Interviewer: What is the target?

Designer: It is a YbjN domain-containing protein from Actinomycetes, possibly just one domain of it.

Interviewer: And the site?

Designer: It spans helices, strands and loops, mixing charged and hydrophobic side chains. The structures and binding effects here are model predictions, so experiments might show something different.

Interviewer: The target sequence is: MSAVEVLRAYLVDNEIEHEEIGETSFSLTLPGEKKLQTPVRLDVGSHALGVHAFVCRNPDENHARVYRWLLERNLRMYAVSFAVDRTGDIYLEARLPLSAVEPDELDRILGSVLANADESFNAILELGFASSIRKEWEWRISRGESTRNLEAFRGWLEA

The starting binder, an 84-residue miniprotein, is: MEEAIKKLEEIIEKMKKYLKDLENGADSEELIKFRKEIIESLYDLFENNLPDENYEDYYFYTKYMKPMDKAIKSFEKLKEILKQ

Predicted structure:
């Protein structure tokens, strides 16, 4: 079976909702607990499957600290790495040789993408969007509105 | 409400222009500046013009969680909701 056919079968067999783009690419969204949605693009190239997962947009601040945190985390992740694109957006990236495209490895790589995107999200936001989060918190408090979407940050917002 | 929908339409058009400029190889510093202007416009729209409770997820997720192409889809959906 071709790598595209293996990937398609894997996504269908595991009931992973996806869209096909052209003949060799797939778009899907992984559900998480902290980062509720992680958009993923899968591109089957001539030598490798490329995996491109969106983590968050270009941080507002503390870029040096954010980048150090990402680089240190890269040492401990299975088969994926944090990367920053030319506009500053943060991704998890992987390339898998076509000979390794099979259900067990797809499961390990997509699981790594999901786990690492989900586990890193709040830390990245605290470092890179602290001012924006505090401004939104204070605005919602002042209006008597829900702070539900900011609950993960309550500890340092109230300190 | 009509002013909020108009502002949202203008922001959606800026997002589409951002994507077109990105695809055409526009300068990265110009794109970063343009995206910042779009985000500030969204902040102003939600802070001053829209009921927060019904639109919290659109604002939060678009601000932090979605690439521009998916953000456009989310805001097109919001626009249709607001028209009802």
């Amino acid at each position: 079976m071709s790598a595209v056919e293996v990937l398609r079968a894997y996504l269908v067999d595991n009931e992973i909702e996806h869209e096909e783009i052209g003949e060799t690419s797939f778009s899907l969204t992984l559900p998480g607990e902290k980062k509720l949605q992680t958009p993923v693009r899968l591109d089957v190239g001539s030598h490798a499957l490329g995996v491109h997962a969106f983590v968050c947009r270009n941080p507002d601040e503390n870029h040096a600290r954010v980048y150090r945190w990402l680089l240190e985390r890269n040492l401990r992740m299975y088969a994926v790495s944090f990367a920053v694109d030319r506009t500053g957006d943060i991704y998890l990236e992987a390339r898998l040789p076509l000979s390794a495209v099979e259900p067990d490895e797809l499961d390990r790589i997509l699981g790594s993408v999901l786990a690492n995107a989900d586990e890193s999200f709040n830390a990245i936001l605290e470092l890179g969007f602290a001012s924006s989060i505090r401004k939104e918190w204070e605005w919602r408090i002042s209006r008597g509105e829900s702070t539900r979407n900011l609950e993960a940050f309550r500890g340092w917002l109230e300190a | 409400m009509e002013e909020a929908i108009k502002k949202l339409e203008e922001i959606i058009e800026k997002m589409k222009k951002y994507l077109k400029d990105l695809e055409n190889g526009a300068d990265s510093e110009e794109l970063i500046k343009f995206r910042k202007e779009i985000i500030e416009s969204l902040y102003d729209l939600f802070e001053n013009n829209l009921p927060d409770e019904n639109y919290e997820d659109y604002y939060f997720y678009t601000k932090y969680m979605k690439p521009m192409d998916k953000a456009i889809k989310s805001f097109e959906k919001l626009k249709e909701i607001l028209k009802q």

What does the first trial, Tyr18Lys/Leu22Tyr, do?

Designer: The modelled interaction gets much weaker, with no reliable pose. Both original residues only graze the target, Tyr18 at Thr87 and Leu22 at Arg86 and Thr87, which hardly explains the loss.

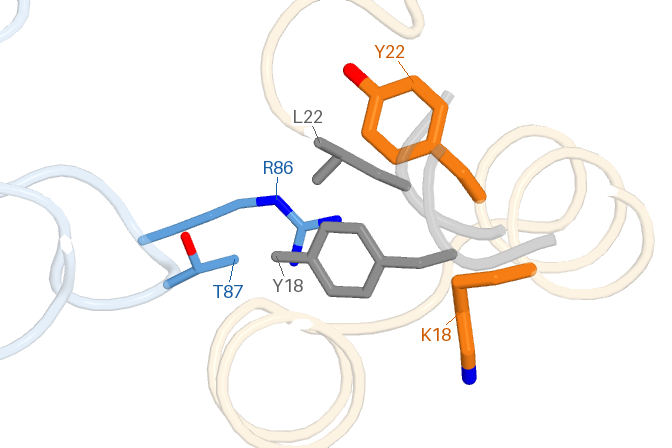
Leu22Tyr/Tyr18Lys near target Arg86 and Thr87, with old side chains gray, new ones orange and target residues blue. The close-ups each come from a single predicted structure, whose polar contacts are dashed; only those that persist from model to model count as bonds in the text.

Interviewer: What about Asp52Trp/Phe60Leu/Pro67Val?

Designer: It is predicted to diminish binding sharply, leaving the pose uncertain. Originally, Asp52 sits by the target's like-charged Glu145, Phe60 against its Asn149, and Pro67 against its Pro39 and Phe54. Lost packing may outweigh any relief from repulsion.

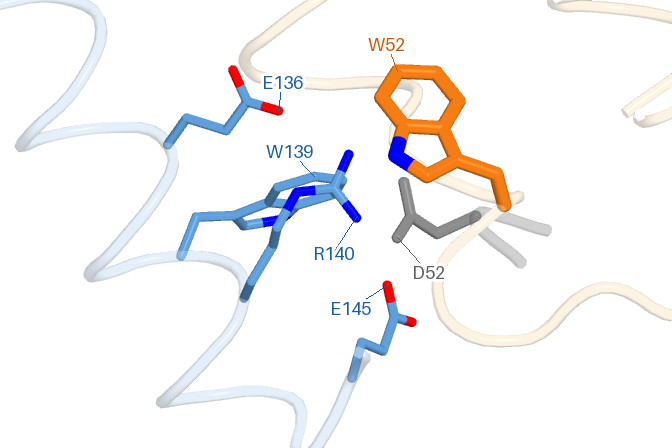
Asp52Trp with target Trp139, Arg140 and Glu145.

Interviewer: And Glu47Gly/Tyr59Phe?

Designer: That is far less likely to bind, by the model, which cannot place it confidently. Glu47, in the binder's second helix, rests on target Trp139, and Tyr59, in its third, on target Glu136. Glycine can destabilize helices and phenylalanine lacks the hydroxyl, so either could contribute.

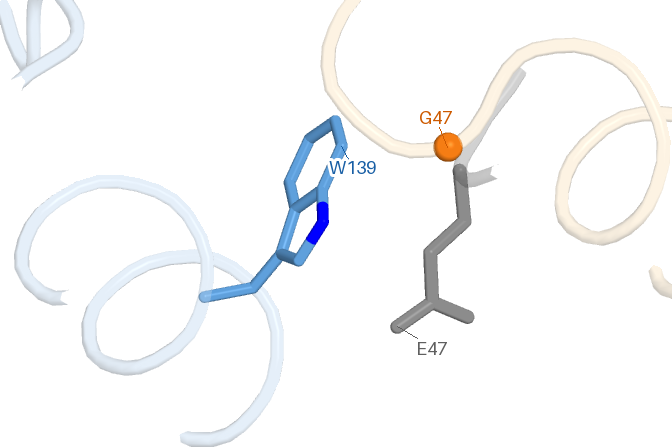
Glu47Gly beside target Trp139.

Interviewer: How does Glu56Tyr/Phe60His fare?

Designer: Predicted binding falls steeply, and no dependable pose emerges. Tyrosine cannot keep Glu56's salt bridge to target Arg140, while histidine puts a smaller, more polar ring where Phe60 meets target Asn149.

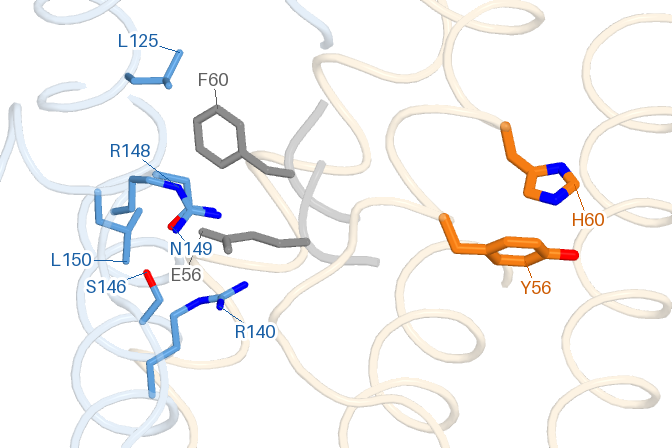
Glu56Tyr/Phe60His near target Arg140, Asn149 and Leu150.

Interviewer: What happens with Leu31Asn/Ile32Asn/Pro67Ala?

Designer: The modelled interaction weakens greatly and the placement becomes unclear. Leu31 and Ile32, on the second helix, both lean on target Thr87. Polar asparagines probably suit that packing less well, though Pro67 loses its ring too.

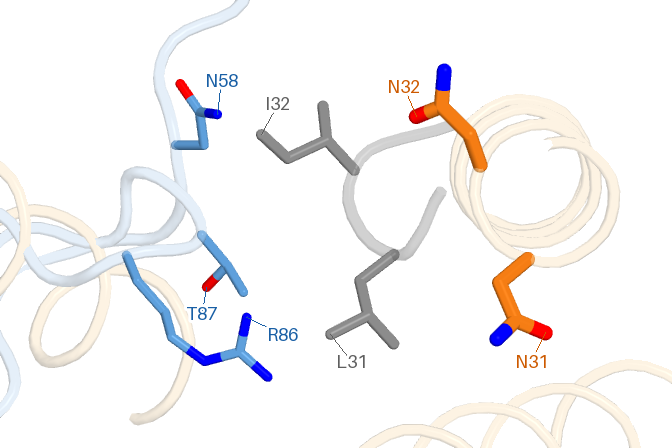
Ile32Asn/Leu31Asn near target Asn58, Arg86 and Thr87.

Interviewer: And Arg35Trp alone?

Designer: The model makes binding much less likely and settles on no pose. Arg35, also on the second helix, forms a salt bridge with target Asp89. Tryptophan removes that pairing and may be too bulky here.

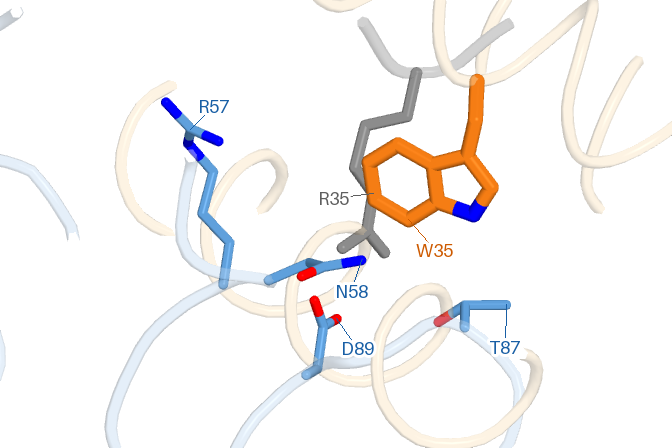
Arg35Trp with target Arg57, Thr87 and Asp89.

Interviewer: What does Tyr61Phe/Lys66Arg do?

Designer: It is expected to diminish binding heavily, without a trustworthy pose. Tyr61 lies against target Leu36, and Lys66, in a binder loop, just brushes target Gln37 and Phe54. These contacts don't explain why such conservative mutations cost so much.

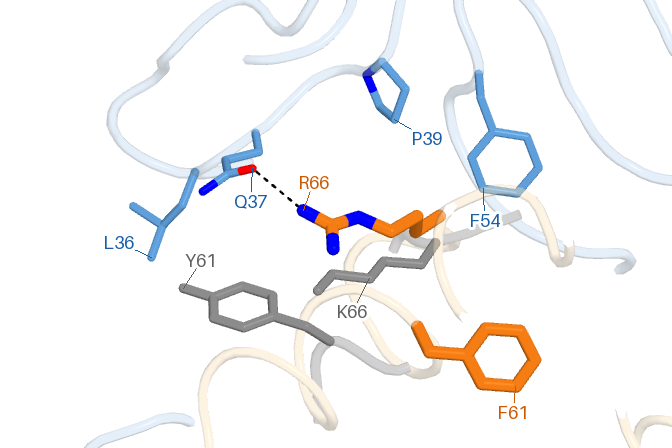
Lys66Arg/Tyr61Phe near target Leu36, Gln37 and Phe54.

Interviewer: What about Pro67Phe?

Designer: The modelled interaction gets weaker, and the pose is uncertain. Pro67 sits just before the binder's fourth helix, touching target Pro39 and Phe54. Phenylalanine is hydrophobic too, so proline's compact shape or backbone rigidity may be what matters.

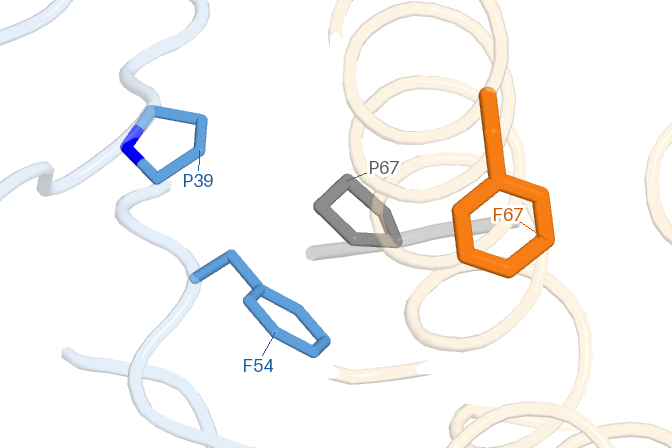
Pro67Phe beside target Pro39 and Phe54.

Interviewer: And Glu47Lys/Met65Glu?

Designer: It is predicted to boost binding greatly, and becomes the working design. Glu65 keeps methionine's packing on target Lys35 and Phe121, adding a salt bridge to that lysine and hydrogen bonds to the target backbone at Leu36 and Gln37. Position 47 trades contact with target Trp139 for a backbone hydrogen bond to Arg143. The carboxylate looks well matched to its surroundings, but neither mutation is tested alone.

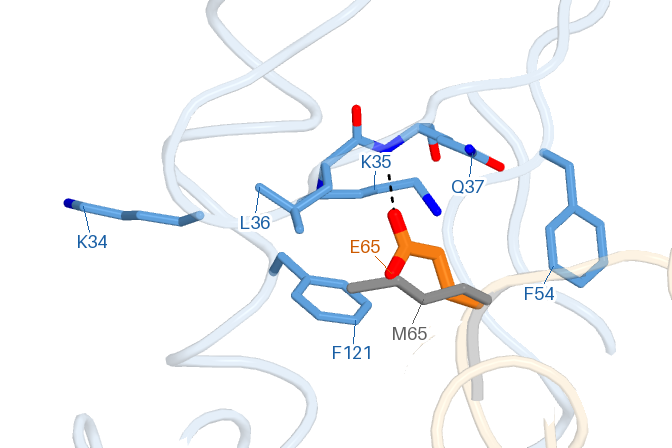
Met65Glu with target Lys35, Leu36, Gln37 and Phe121.

Interviewer: From there, what does Gly25Ala/Lys63Arg/Pro67Val do?

Designer: Binding becomes far less likely, by the model, with no clear placement. Gly25 barely reaches target Arg86, while Lys63 pairs with target Asp60, as arginine also could. Replacing Pro67 is a plausible cause, though not isolated here.

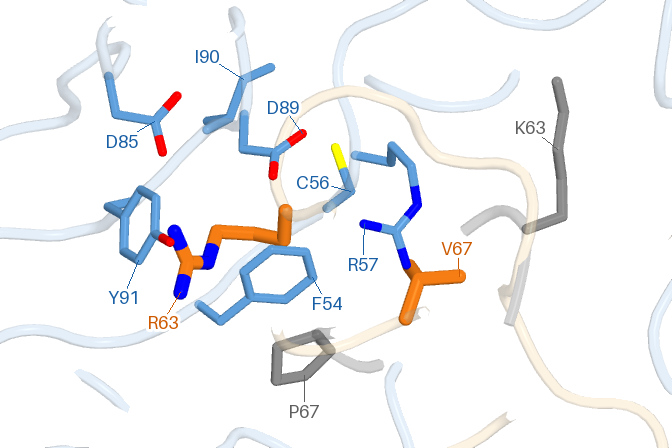
Lys63Arg/Pro67Val near target Phe54, Cys56 and Arg57.

Interviewer: How about Arg35Glu/Tyr55Leu/Glu65Arg?

Designer: The modelled interaction gets far weaker and loses its defined pose. Tyr55 has no consistent contact to lose, but the other mutations turn salt bridges into likely repulsions: Glu35 with target Asp89, and Arg65 with target Lys35.

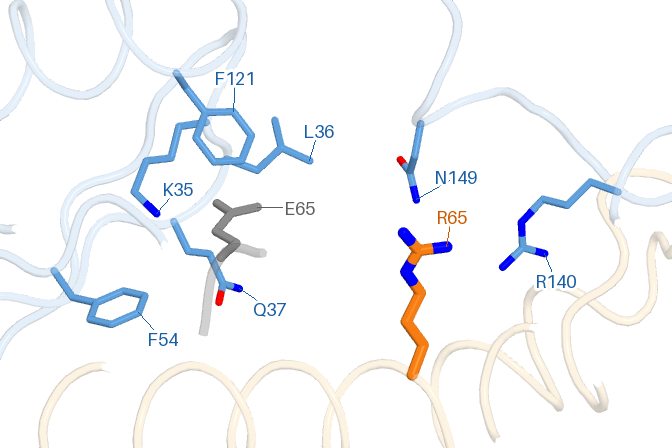
Glu65Arg near target Lys35, Leu36 and Gln37.

Interviewer: And Arg35Tyr?

Designer: Predicted binding drops a long way, with no convincing pose. In the working design, Arg35 hydrogen-bonds to target Thr87 and pairs with Asp89. As with tryptophan, a rigid ring may fit this polar spot poorly.

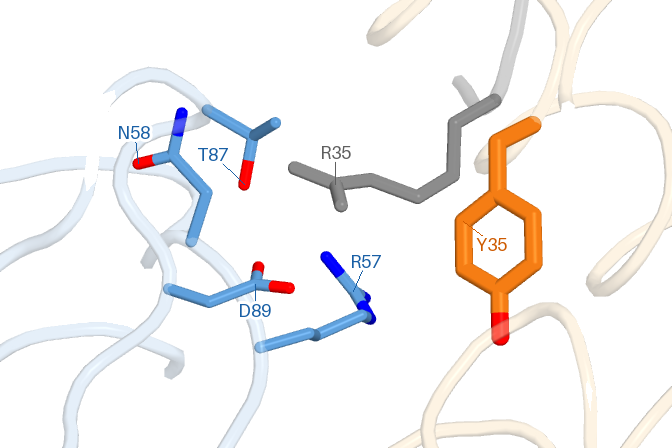
Arg35Tyr with target Asn58, Thr87 and Asp89.

Interviewer: What comes of Lys66Leu?

Designer: The modelled interaction gets stronger, so Leu66 joins the working design. Lysine's backbone hydrogen bond to target Arg57 gives way to leucine packing against target Gln37, and binder Glu56 gains contacts with target Arg148 and Asn149. Better packing or less positive charge near the target's basic residues could explain it.

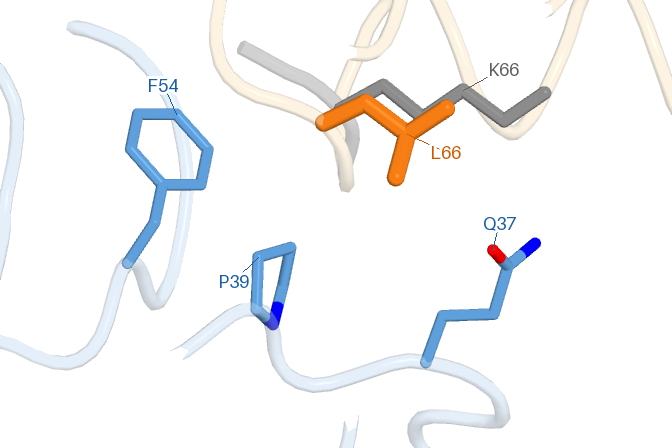
Lys66Leu near target Gln37, Pro39 and Phe54.

Interviewer: And Pro67Lys?

Designer: It is predicted to diminish binding severely. Lysine still touches target Phe54 but loses Pro39, again suggesting that proline's compact ring fits best.

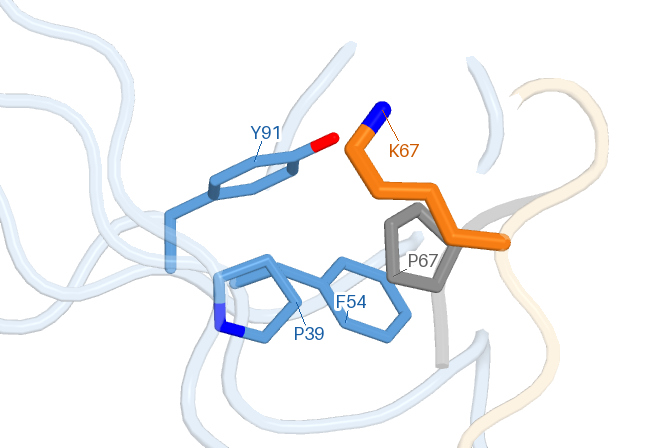
Pro67Lys with target Pro39, Phe54 and Tyr91.

Interviewer: What does Leu22Lys/Tyr43Phe/Lys63Arg do?

Designer: This is more likely to bind, by the model, and all three carry forward. Lys22, on the first helix, keeps a backbone hydrogen bond to target Arg86 and adds a salt bridge to Asp85. Phe43 rests on target Lys135 and Trp139, as tyrosine does. Arg63 keeps its hydrogen bonds to target Arg57 and Ser132 while engaging Asp60 and Phe129. The charge pairs probably help, and Lys63Arg now seems an unlikely cause of the earlier loss.

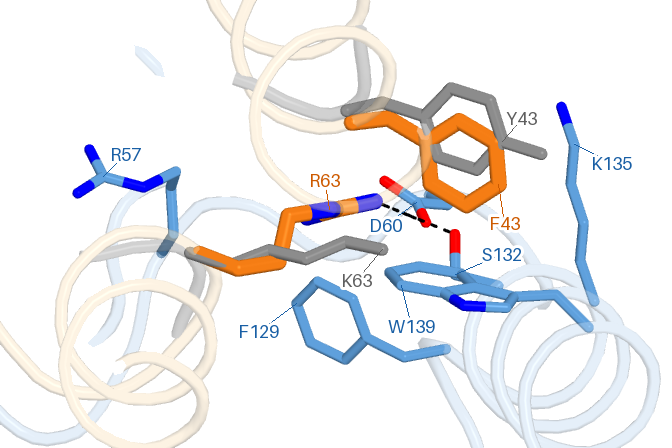
Lys63Arg/Tyr43Phe with target Asp60, Phe129, Lys135 and Trp139.

Interviewer: And Leu31Ile/Ile32Tyr/Tyr59Ala?

Designer: The modelled interaction gets weaker. Ile31 stays on target Thr87, but Tyr32 leaves it for Asn58 and the backbone of Pro59 and Asp60. Ala59 gives up tyrosine's packing on target Glu136, and binder Ser28 loses its hydrogen bonds to target Arg86. The new contacts apparently don't compensate.

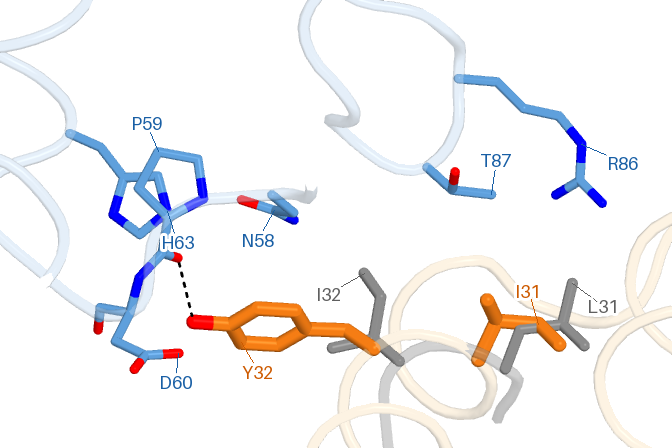
Ile32Tyr/Leu31Ile near target Asn58, Pro59, Asp60 and Thr87.

Interviewer: What about Asp27Glu/Pro67Asp/Lys70Arg?

Designer: Binding is much less likely, by the model. Position 27 still only skims target Arg86, and Arg70 adds hydrogen bonds to target Ser27, Leu28 and Thr29. However, Asp67 loses target Pro39 and puts a charge against Phe54, while binder Lys22 loses its salt bridge. Replacing proline is again a suspect.

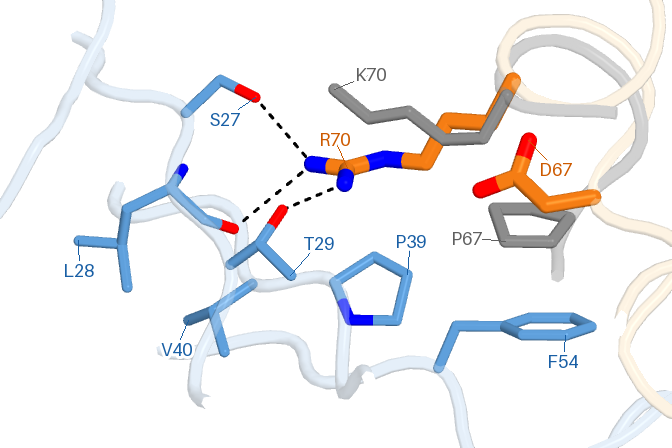
Lys70Arg/Pro67Asp with target Thr29, Pro39 and Phe54.

Interviewer: And Arg35Gln/Ile39Asn/Asp57Lys?

Designer: It is predicted to boost binding, and becomes the working design. Gln35 gives up the salt bridge to target Asp89 but hydrogen-bonds to Asn58 and the Thr87 backbone, so that bridge appears dispensable, and the aromatics may suffer more from shape. Position 39 still scarcely touches target Arg57. Lys57 loses aspartate's bonds to target Arg148 and Asn149, while binder Asp52 gains a salt bridge to target Arg143. No single mutation can take the credit.

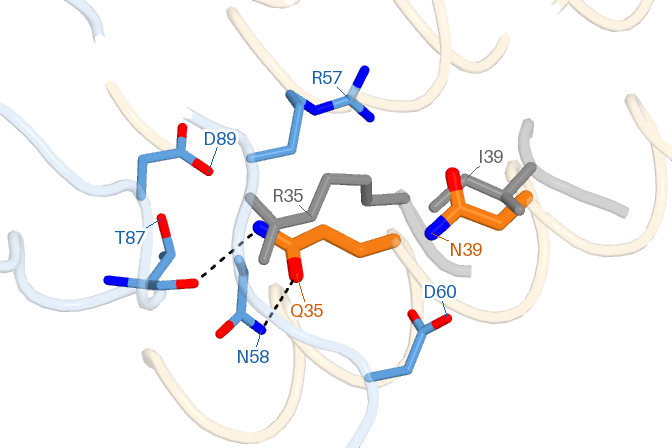
Arg35Gln/Ile39Asn near target Arg57, Asn58, Thr87 and Asp89.

Interviewer: Which design is best overall?

Designer: That last one, which carries Leu22Lys/Arg35Gln/Ile39Asn/Tyr43Phe/Glu47Lys/Asp57Lys/Lys63Arg/Met65Glu/Lys66Leu. Its interface is confidently modelled, and its predicted binding is far stronger than at the start.

Its sequence is: MEEAIKKLEEIIEKMKKYLKDKENGADSEELIKFQKEINESLFDLFKNNLPDENYEKYYFYTRYELPMDKAIKSFEKLKEILKQ

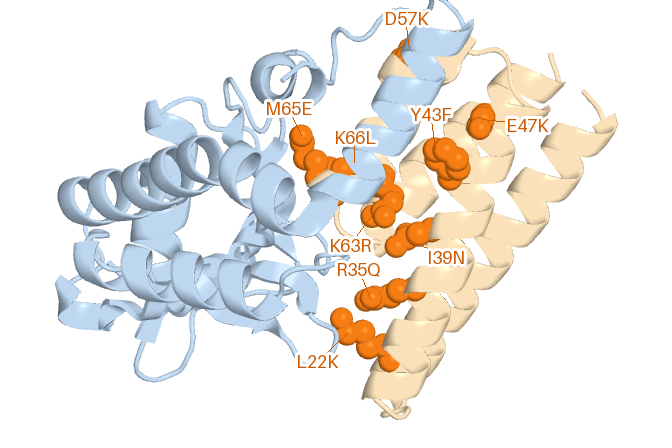
The final complex, with the target pale blue, the binder pale orange and side chains that differ from the start as orange spheres.

Interviewer: So what does this target want from a binder?

Designer: The predictions favor a third helix that combines aromatic packing with matched charges. Binder Phe60 and Tyr64 cover the target's hydrophobic patch of Phe121, Leu125 and Phe129, while Tyr55 and Tyr59 hydrogen-bond to its Glu136. Binder Glu56 pairs with target Arg148, binder Arg63 with target Asp60, and binder Glu65 bonds to the target's loop at Lys35.

Elsewhere they favor lysine at 22 for target Asp85 and Asp89, aliphatic residues at 31 and 32 against target Thr87, a flexible polar residue at 35, and an aromatic at 43 against target Trp139. Many of these preferences rest on combined mutations or on contacts alone.

The single mutations give the clearest predicted guidance: prefer leucine to lysine at 66, avoid large aromatics at 35, and keep Pro67 against target Pro39 and Phe54, since every variant replacing it fares worse in the model.